Q: How does a small helical binder grip a surface where greasy side chains and exposed backbone lie beside a cluster of positive charges? That is the problem at this site on bacterial large ribosomal subunit protein uL13.

The target sequence is: MLKGGQISRKYYVVDAEGKPAGRVAVAVARLLMGKHKVDYTPHIDNGDYVIIKNASKVIMTGKKMDYKVFFWHSGYPSGLNHIYFKDAIIKNPRFAFERLVRGMLPKNRLRKHRLRRMMVVKDDNVKLPAGVIEYKI

The starting minibinder, 90 residues long, is: YSEDDELFLWFIFQQLKQAIEDGNLEDFAYYAGKFAEYMESRGRSFYDAFFTPENLARARSLKEKAKDDPEMAEALDNMFEAIREAAKNQ

Predicted complex (target, then binder):
Amino acid sequence: MLKGGQISRKYYVVDAEGKPAGRVAVAVARLLMGKHKVDYTPHIDNGDYVIIKNASKVIMTGKKMDYKVFFWHSGYPSGLNHIYFKDAIIKNPRFAFERLVRGMLPKNRLRKHRLRRMMVVKDDNVKLPAGVIEYKI
Amino acid sequence: YSEDDELFLWFIFQQLKQAIEDGNLEDFAYYAGKFAEYMESRGRSFYDAFFTPENLARARSLKEKAKDDPEMAEALDNMFEAIREAAKNQ
Repeated sequence: MLKGGQISRKYYVVDAEGKPAGRVAVAVARLLMGKHKVDYTPHIDNGDYVIIKNASKVIMTGKKMDYKVFFWHSGYPSGLNHIYFKDAIIKNPRFAFERLVRGMLPKNRLRKHRLRRMMVVKDDNVKLPAGVIEYKI
Repeated sequence: YSEDDELFLWFIFQQLKQAIEDGNLEDFAYYAGKFAEYMESRGRSFYDAFFTPENLARARSLKEKAKDDPEMAEALDNMFEAIREAAKNQ
């Protein structure tokens, strides 16, 4: 059982190229929660950092993903906007994956903190420092 | 100044850059807070070691990204000032 202040966090990279978007999101959520760790403790945020690379290169499987729609409120007075996942993943991959992974995380006070340990890179043009661990899906 | 320090700084600078590009002041404030907490927890010797060419380049890149967004530029200046003040109190 973990105690606060003793949490060690690792940095994982997940390559999204050629992978189903849902499968990527499930793996990312598991890493963000720390469920891959033997000492997983639900009340303690022992999750890791996750970098999704090649995020725009996911594949969409199943008809639901072809028509998946995201909504958001802008500062503009009309308020509500929408975008299909297939378009969002190209235009703003961070937004697309954030919404997808958010739906896979428990609704609690840790969810926002967990999502803020997720980094989304559209392609492979960011040089990853030494110590980042590849997580195979 | 360890590999874990480099990973944290790299991650934080990337996320600050993204928040600036998105105009997301809430996320910016979160990562700026985490940055300041990290710097304070490490103490003065780490603050002095922080000023590598790579980290100075990262800081300049953030300023360039924020230059045309007055709110974000102010938030960035406030972040750097908070970090400098934390170092003075070490």

A: It has to pay for the water it displaces, by covering nonpolar surface and finding partners for the polar groups it buries. Every structure and binding effect here is computed, with nothing measured. Each trial mutates the best design so far, the incumbent, and is compared with it.

Q: The first trial combines F8R and D27W. What happens?

A: Binder Phe8, on helix 1, grazes target Tyr11 and Tyr49, while binder Asp27, on helix 2, forms a salt bridge with target Arg116. Predicted affinity falls sharply, and no reliable bound arrangement emerges. Losing an acid and adding an arginine near a basic surface could both hurt, but their effects cannot be separated.

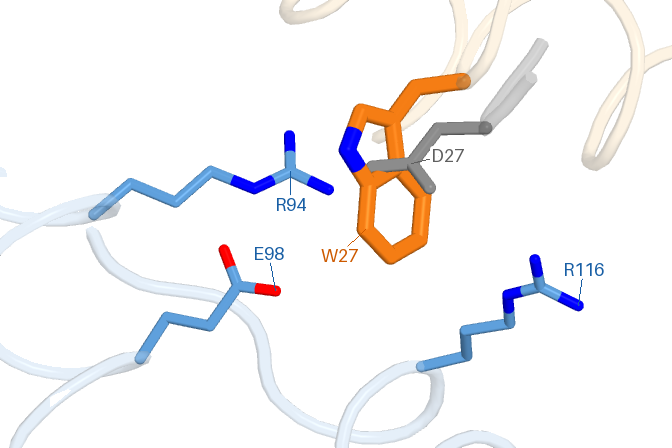
D27W near target Arg94, Glu98 and Arg116, with the old side chain gray, the new one orange and target residues blue. Dashes in these pictures mark polar contacts in a single prediction; the discussion ignores those that don't recur across predictions.

Q: What about W10P?

A: Binder Trp10, on helix 1, lies against target Ile51, Met119, Val126, Leu128 and Pro129. The mutant underperforms in silico. The binder sits differently, and Pro10 makes no lasting contact. Proline probably fails to cover this broad hydrophobic patch, and may also distort the helix.

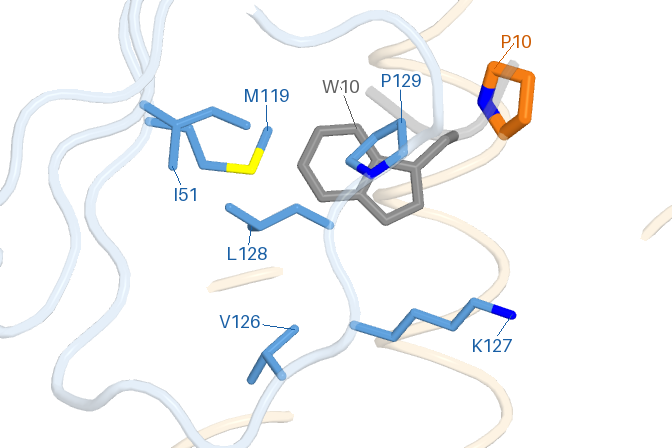
W10P beside target Ile51, Met119, Val126, Leu128 and Pro129.

Q: And W10Y together with Y30D?

A: Trp10 covers that same patch, and binder Tyr30, on helix 2, hydrogen-bonds to target His113 and rests on Arg116. The pair is computed to be strongly unfavorable, leaving the binder's placement uncertain. A smaller ring at position 10 and no ring at 30 may each bury less surface.

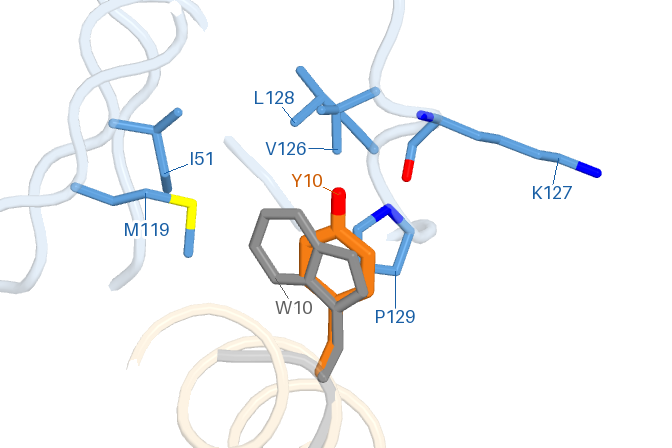
W10Y laid onto the earlier design's pose, with target Ile51, Met119, Val126, Leu128 and Pro129.

Q: How do Q15L and Y30V fare together?

A: Binder Gln15, on helix 1, hydrogen-bonds to the backbone of target Met118 and touches Met119, while Tyr30 meets target His113 and Arg116. The modelled interaction gets much weaker, with no dependable pose. Neither new side chain can form hydrogen bonds, a plausible cause, though either mutation could dominate.

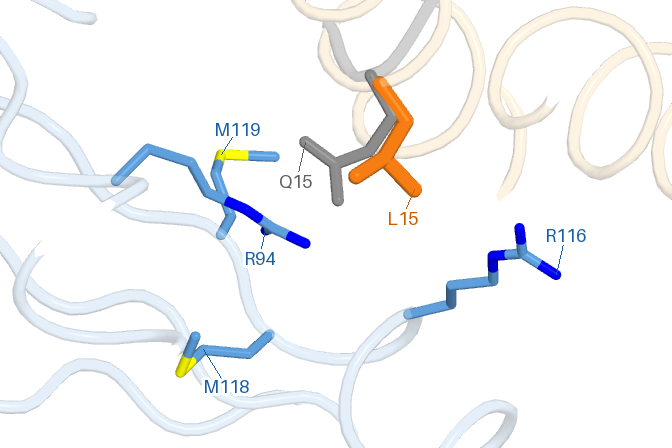
Q15L laid onto the earlier design's pose, with target Arg94, Arg116, Met118 and Met119.

Q: What does L7N do?

A: Binder Leu7, on helix 1, nestles against target Tyr11, Pro129 and Gly131. Predicted affinity falls steeply, and the binder cannot be placed with confidence. A short polar amide is presumably a poor partner for the nonpolar faces of tyrosine and proline.

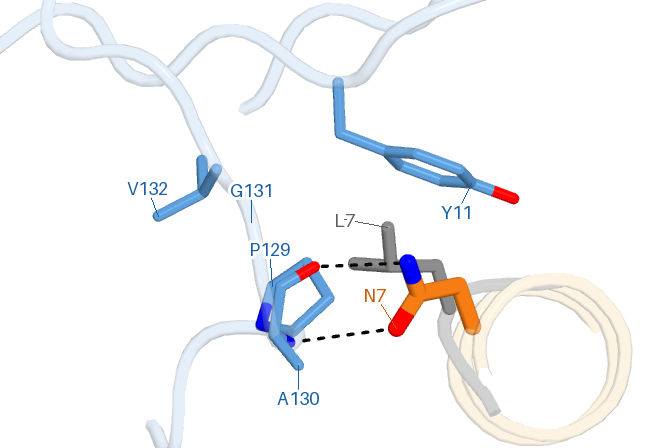
L7N beside target Tyr11, Pro129 and Gly131.

Q: Suppose the mutation is F11L?

A: Binder Phe11, a helical turn further along, contacts target Tyr11, Tyr49, Arg117 and Met119. Leucine underperforms badly in silico, and no trustworthy complex results. Hydrophobicity alone seems insufficient here: the reach and flat face of the ring probably matter.

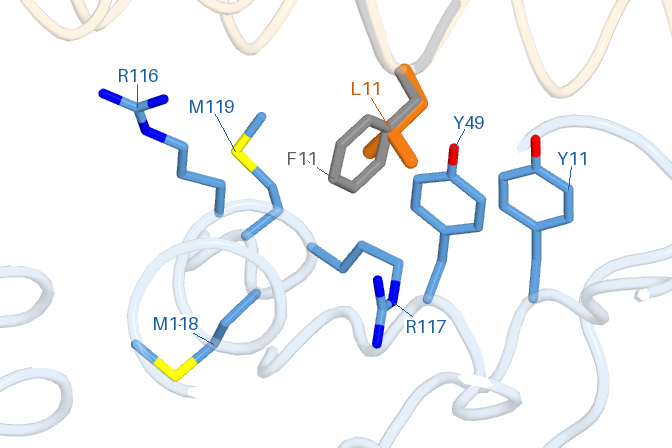
F11L among target Tyr11, Tyr49, Arg117 and Met119.

Q: And F11H, at the same position?

A: Again the phenyl ring starts among the target's two tyrosines, Arg117 and Met119. The mutation is computed to be highly unfavorable, with no well-defined pose. Histidine is flat but smaller and more polar, so the two substitutions together suggest a need for a large, nonpolar ring.

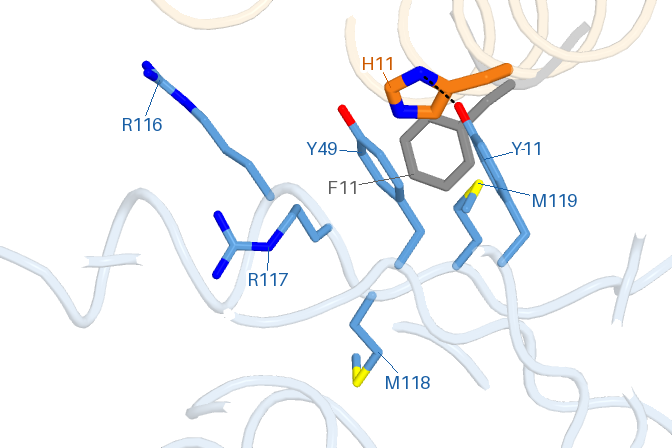
F11H among target Tyr11, Tyr49, Arg117 and Met119.

Q: What comes of E26D?

A: Binder Glu26, on helix 2, makes salt bridges with target Lys112 and Arg116. Predicted affinity is essentially unchanged, and the starting design remains the incumbent. Asp26 only brushes Arg116. Perhaps a nearby negative charge suffices, or those bridges contribute little.

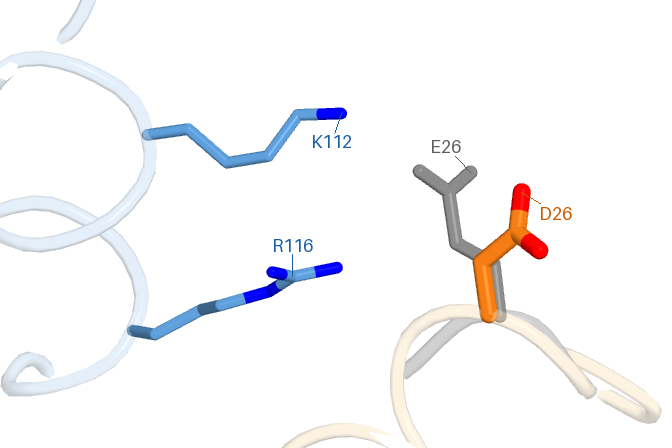
E26D near target Lys112 and Arg116.

Q: How about Q14Y?

A: Binder Gln14, on helix 1, leans on target Met119. Predicted affinity rises, and this variant becomes the incumbent. Tyr14 keeps the Met119 contact, reaches target Val121 and hydrogen-bonds to the backbone of Val120. Tyrosine likely suits this strand because its ring covers nonpolar side chains while its hydroxyl pairs with the backbone.

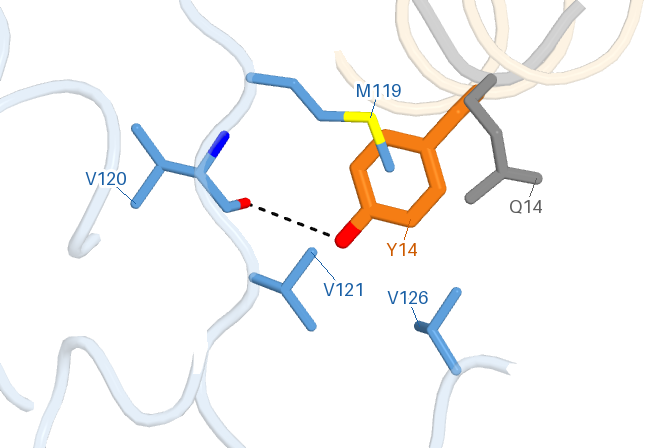
Q14Y beside target Met119, Val120, Val121 and Val126.

Q: What follows from Y14N with Y30H?

A: In the incumbent, Tyr14 spans target Met119 to Val121, and Tyr30 lies against target Arg116. The modelled interaction gets far weaker. Asn14 retains only Met119, while His30 still touches Arg116. The lost strand contacts are a natural suspect, but the histidine may contribute too.

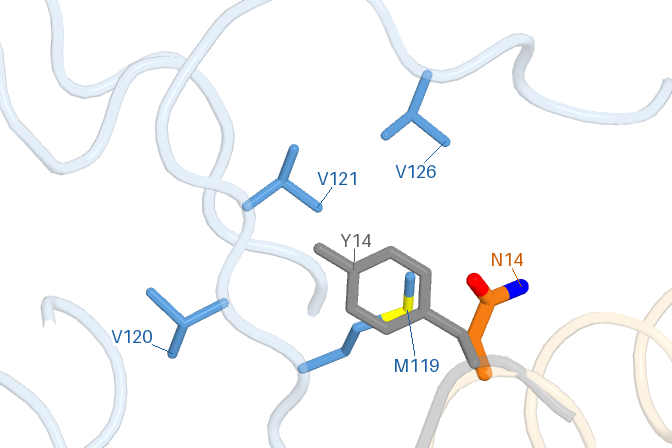
Y14N beside target Met119, Val120, Val121 and Val126.

Q: What is the result of L7A?

A: Binder Leu7 still sits against target Tyr11, Pro129 and Gly131. Alanine underperforms by a wide margin in silico, and the bound arrangement becomes uncertain. A methyl group is nonpolar but probably too small to fill the space.

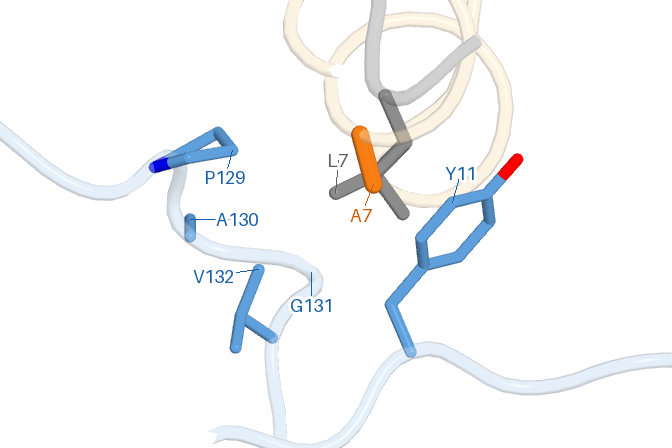
L7A beside target Tyr11, Pro129 and Gly131.

Q: And S61A?

A: Binder Ser61, on helix 4, has no persistent contact with the target. The modelled interaction holds about level, so the mutation is not kept. Ala61 makes no steady contact either, which probably explains the indifference.

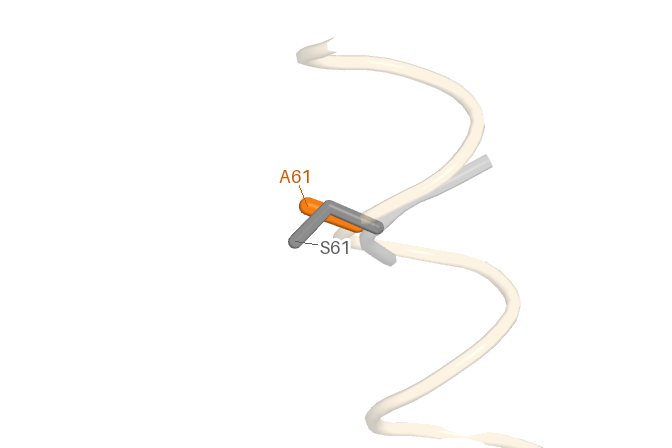
S61A, with no target residue close enough to be drawn.

Q: Where does F8Q lead?

A: Binder Phe8 only skims target Tyr11 in the incumbent. Predicted affinity falls. Gln8 skims the same residue, so the contacts do not explain the loss.

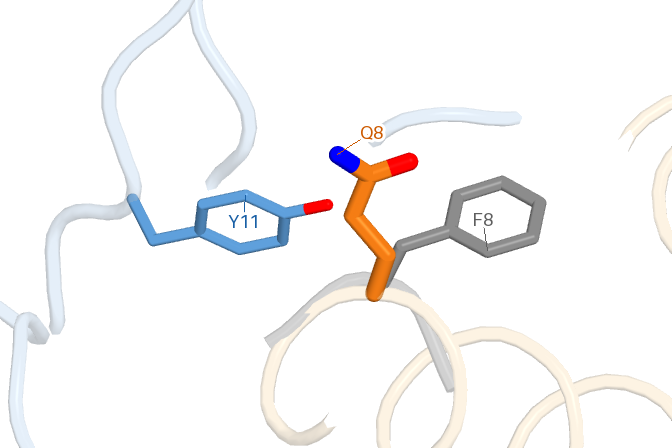
F8Q near target Tyr11.

Q: What about Y1P combined with A29K?

A: Neither Tyr1, in the binder's opening loop, nor Ala29, on its helix 2, steadily touches the target. The double mutant outperforms the incumbent in silico and replaces it, carrying Tyr14 along. Pro1 and Lys29 also lack steady target contacts, so the interface offers no explanation. An effect on the binder's own fold is possible, and neither mutation can be credited alone.

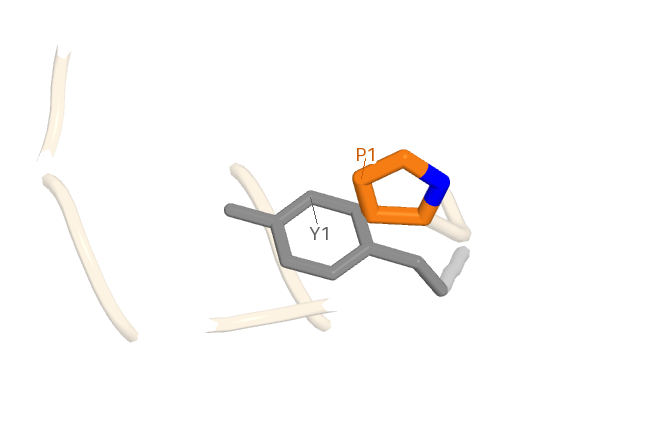
Y1P, with no target residue close enough to be drawn.

Q: How does L7M compare with that design?

A: Leu7 has its usual target partners, Tyr11, Pro129 and Gly131. The mutation is computed to be unfavorable. Met7 keeps those partners and adds target Val132, and binder Tyr30 regains its hydrogen bond to target His113. However, binder Glu3 loses contact with target Ala130, and binder Gln15 loses a hydrogen bond that the incumbent makes to the backbone of target Arg116. The longer, more flexible side chain may nudge helix 1 out of its seat.

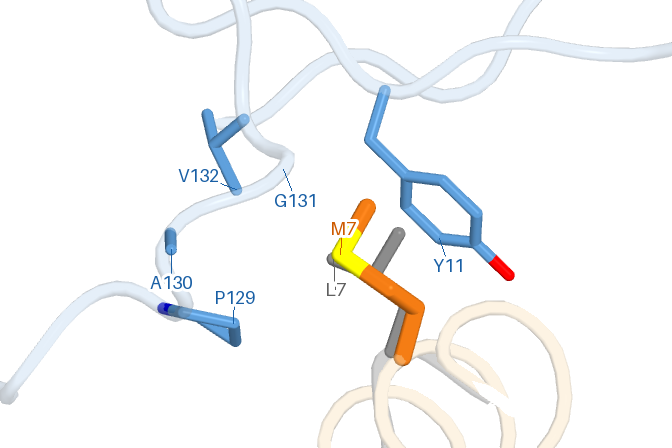
L7M beside target Tyr11, Pro129, Gly131 and Val132.

Q: What happens with F8Y?

A: Binder Phe8 lightly touches target Tyr11. Predicted affinity stays about the same, and the incumbent stands. Tyr8 grazes target Tyr11 and Tyr49, and binder Tyr30 gains the hydrogen bond to target His113 without evident benefit. Given the glutamine result, this position may prefer an aromatic ring.

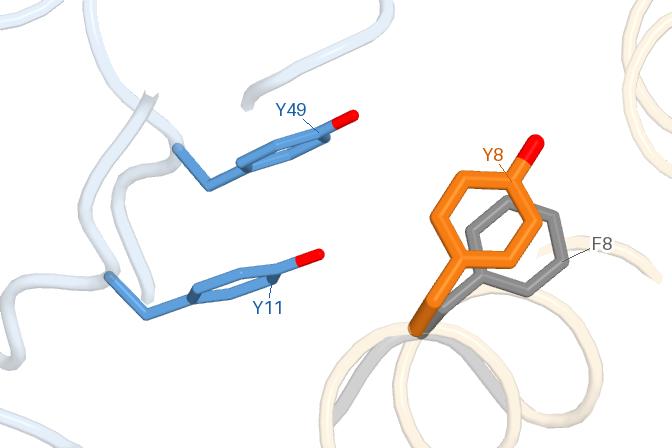
F8Y near target Tyr11 and Tyr49.

Q: And L7Q?

A: The leucine again starts against target Tyr11, Pro129 and Gly131. With glutamine, the modelled interaction gets weaker. Gln7 touches Tyr11 and Pro129 and hydrogen-bonds to the backbone of target Ala130 and Gly131. Elsewhere, binder Asp22 loses a hydrogen bond to target Asn92, and binder Asp27 is no longer close to the like-charged target Glu98. The new bonds probably do not repay the cost of burying an amide in place of leucine's snug hydrocarbon.

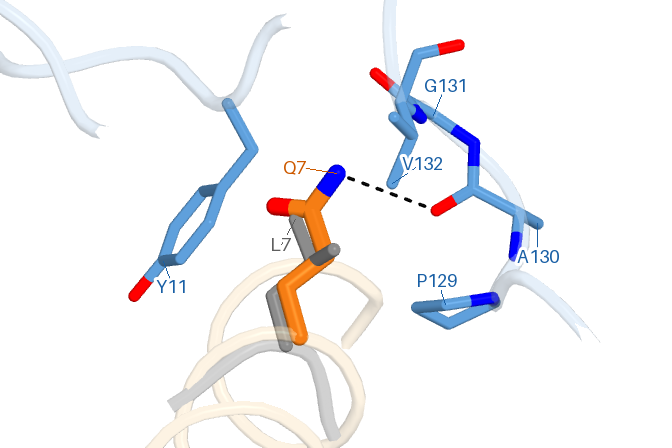
L7Q beside target Tyr11, Pro129, Ala130 and Gly131.

Q: Which design comes out best overall?

A: The one carrying Y1P, Q14Y and A29K. It far outperforms the start in silico, and its interface is predicted with confidence.

Its sequence is: PSEDDELFLWFIFYQLKQAIEDGNLEDFKYYAGKFAEYMESRGRSFYDAFFTPENLARARSLKEKAKDDPEMAEALDNMFEAIREAAKNQ

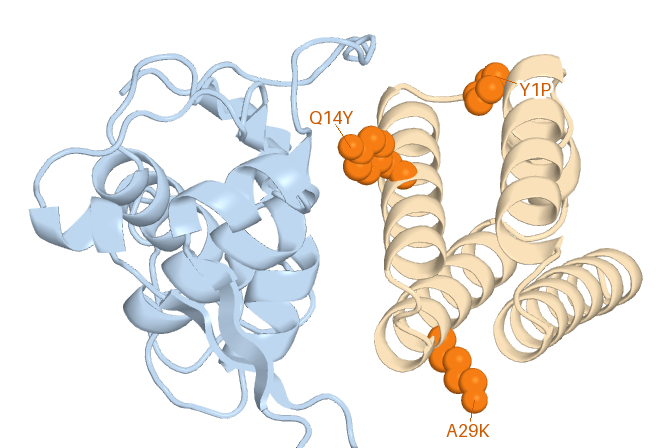
The whole final complex, with the target pale blue, the binder pale orange and the side chains changed by Y1P, Q14Y and A29K as orange spheres.

Q: So what does this target want from a binder?

A: The predictions favor a closely fitted hydrophobic face on binder helix 1. That means leucine at 7 against target Tyr11 and Pro129, tryptophan at 10 over the patch around target Ile51 and Leu128, and phenylalanine at 11 beside target Tyr11 and Tyr49. Tyrosine at 14 adds both packing and a backbone hydrogen bond along the target strand from Met119 to Val121.

Around that core, the favored design keeps Gln15 bonded to target backbone, and surrounds target Arg116 with the acids Glu26 and Asp27 and the rings of Tyr30 and Tyr31. The evidence here is softer: binder positions 15, 27 and 30 change only in paired mutations, 31 is untested, and 26 tolerates a shorter acid. An aromatic ring appears preferable at binder position 8.

The predictions argue against shrinking the core side chains or making them more polar, against proline at binder position 10, and against trusting extra contacts alone, since methionine and glutamine at position 7 both make new ones while predicted affinity falls.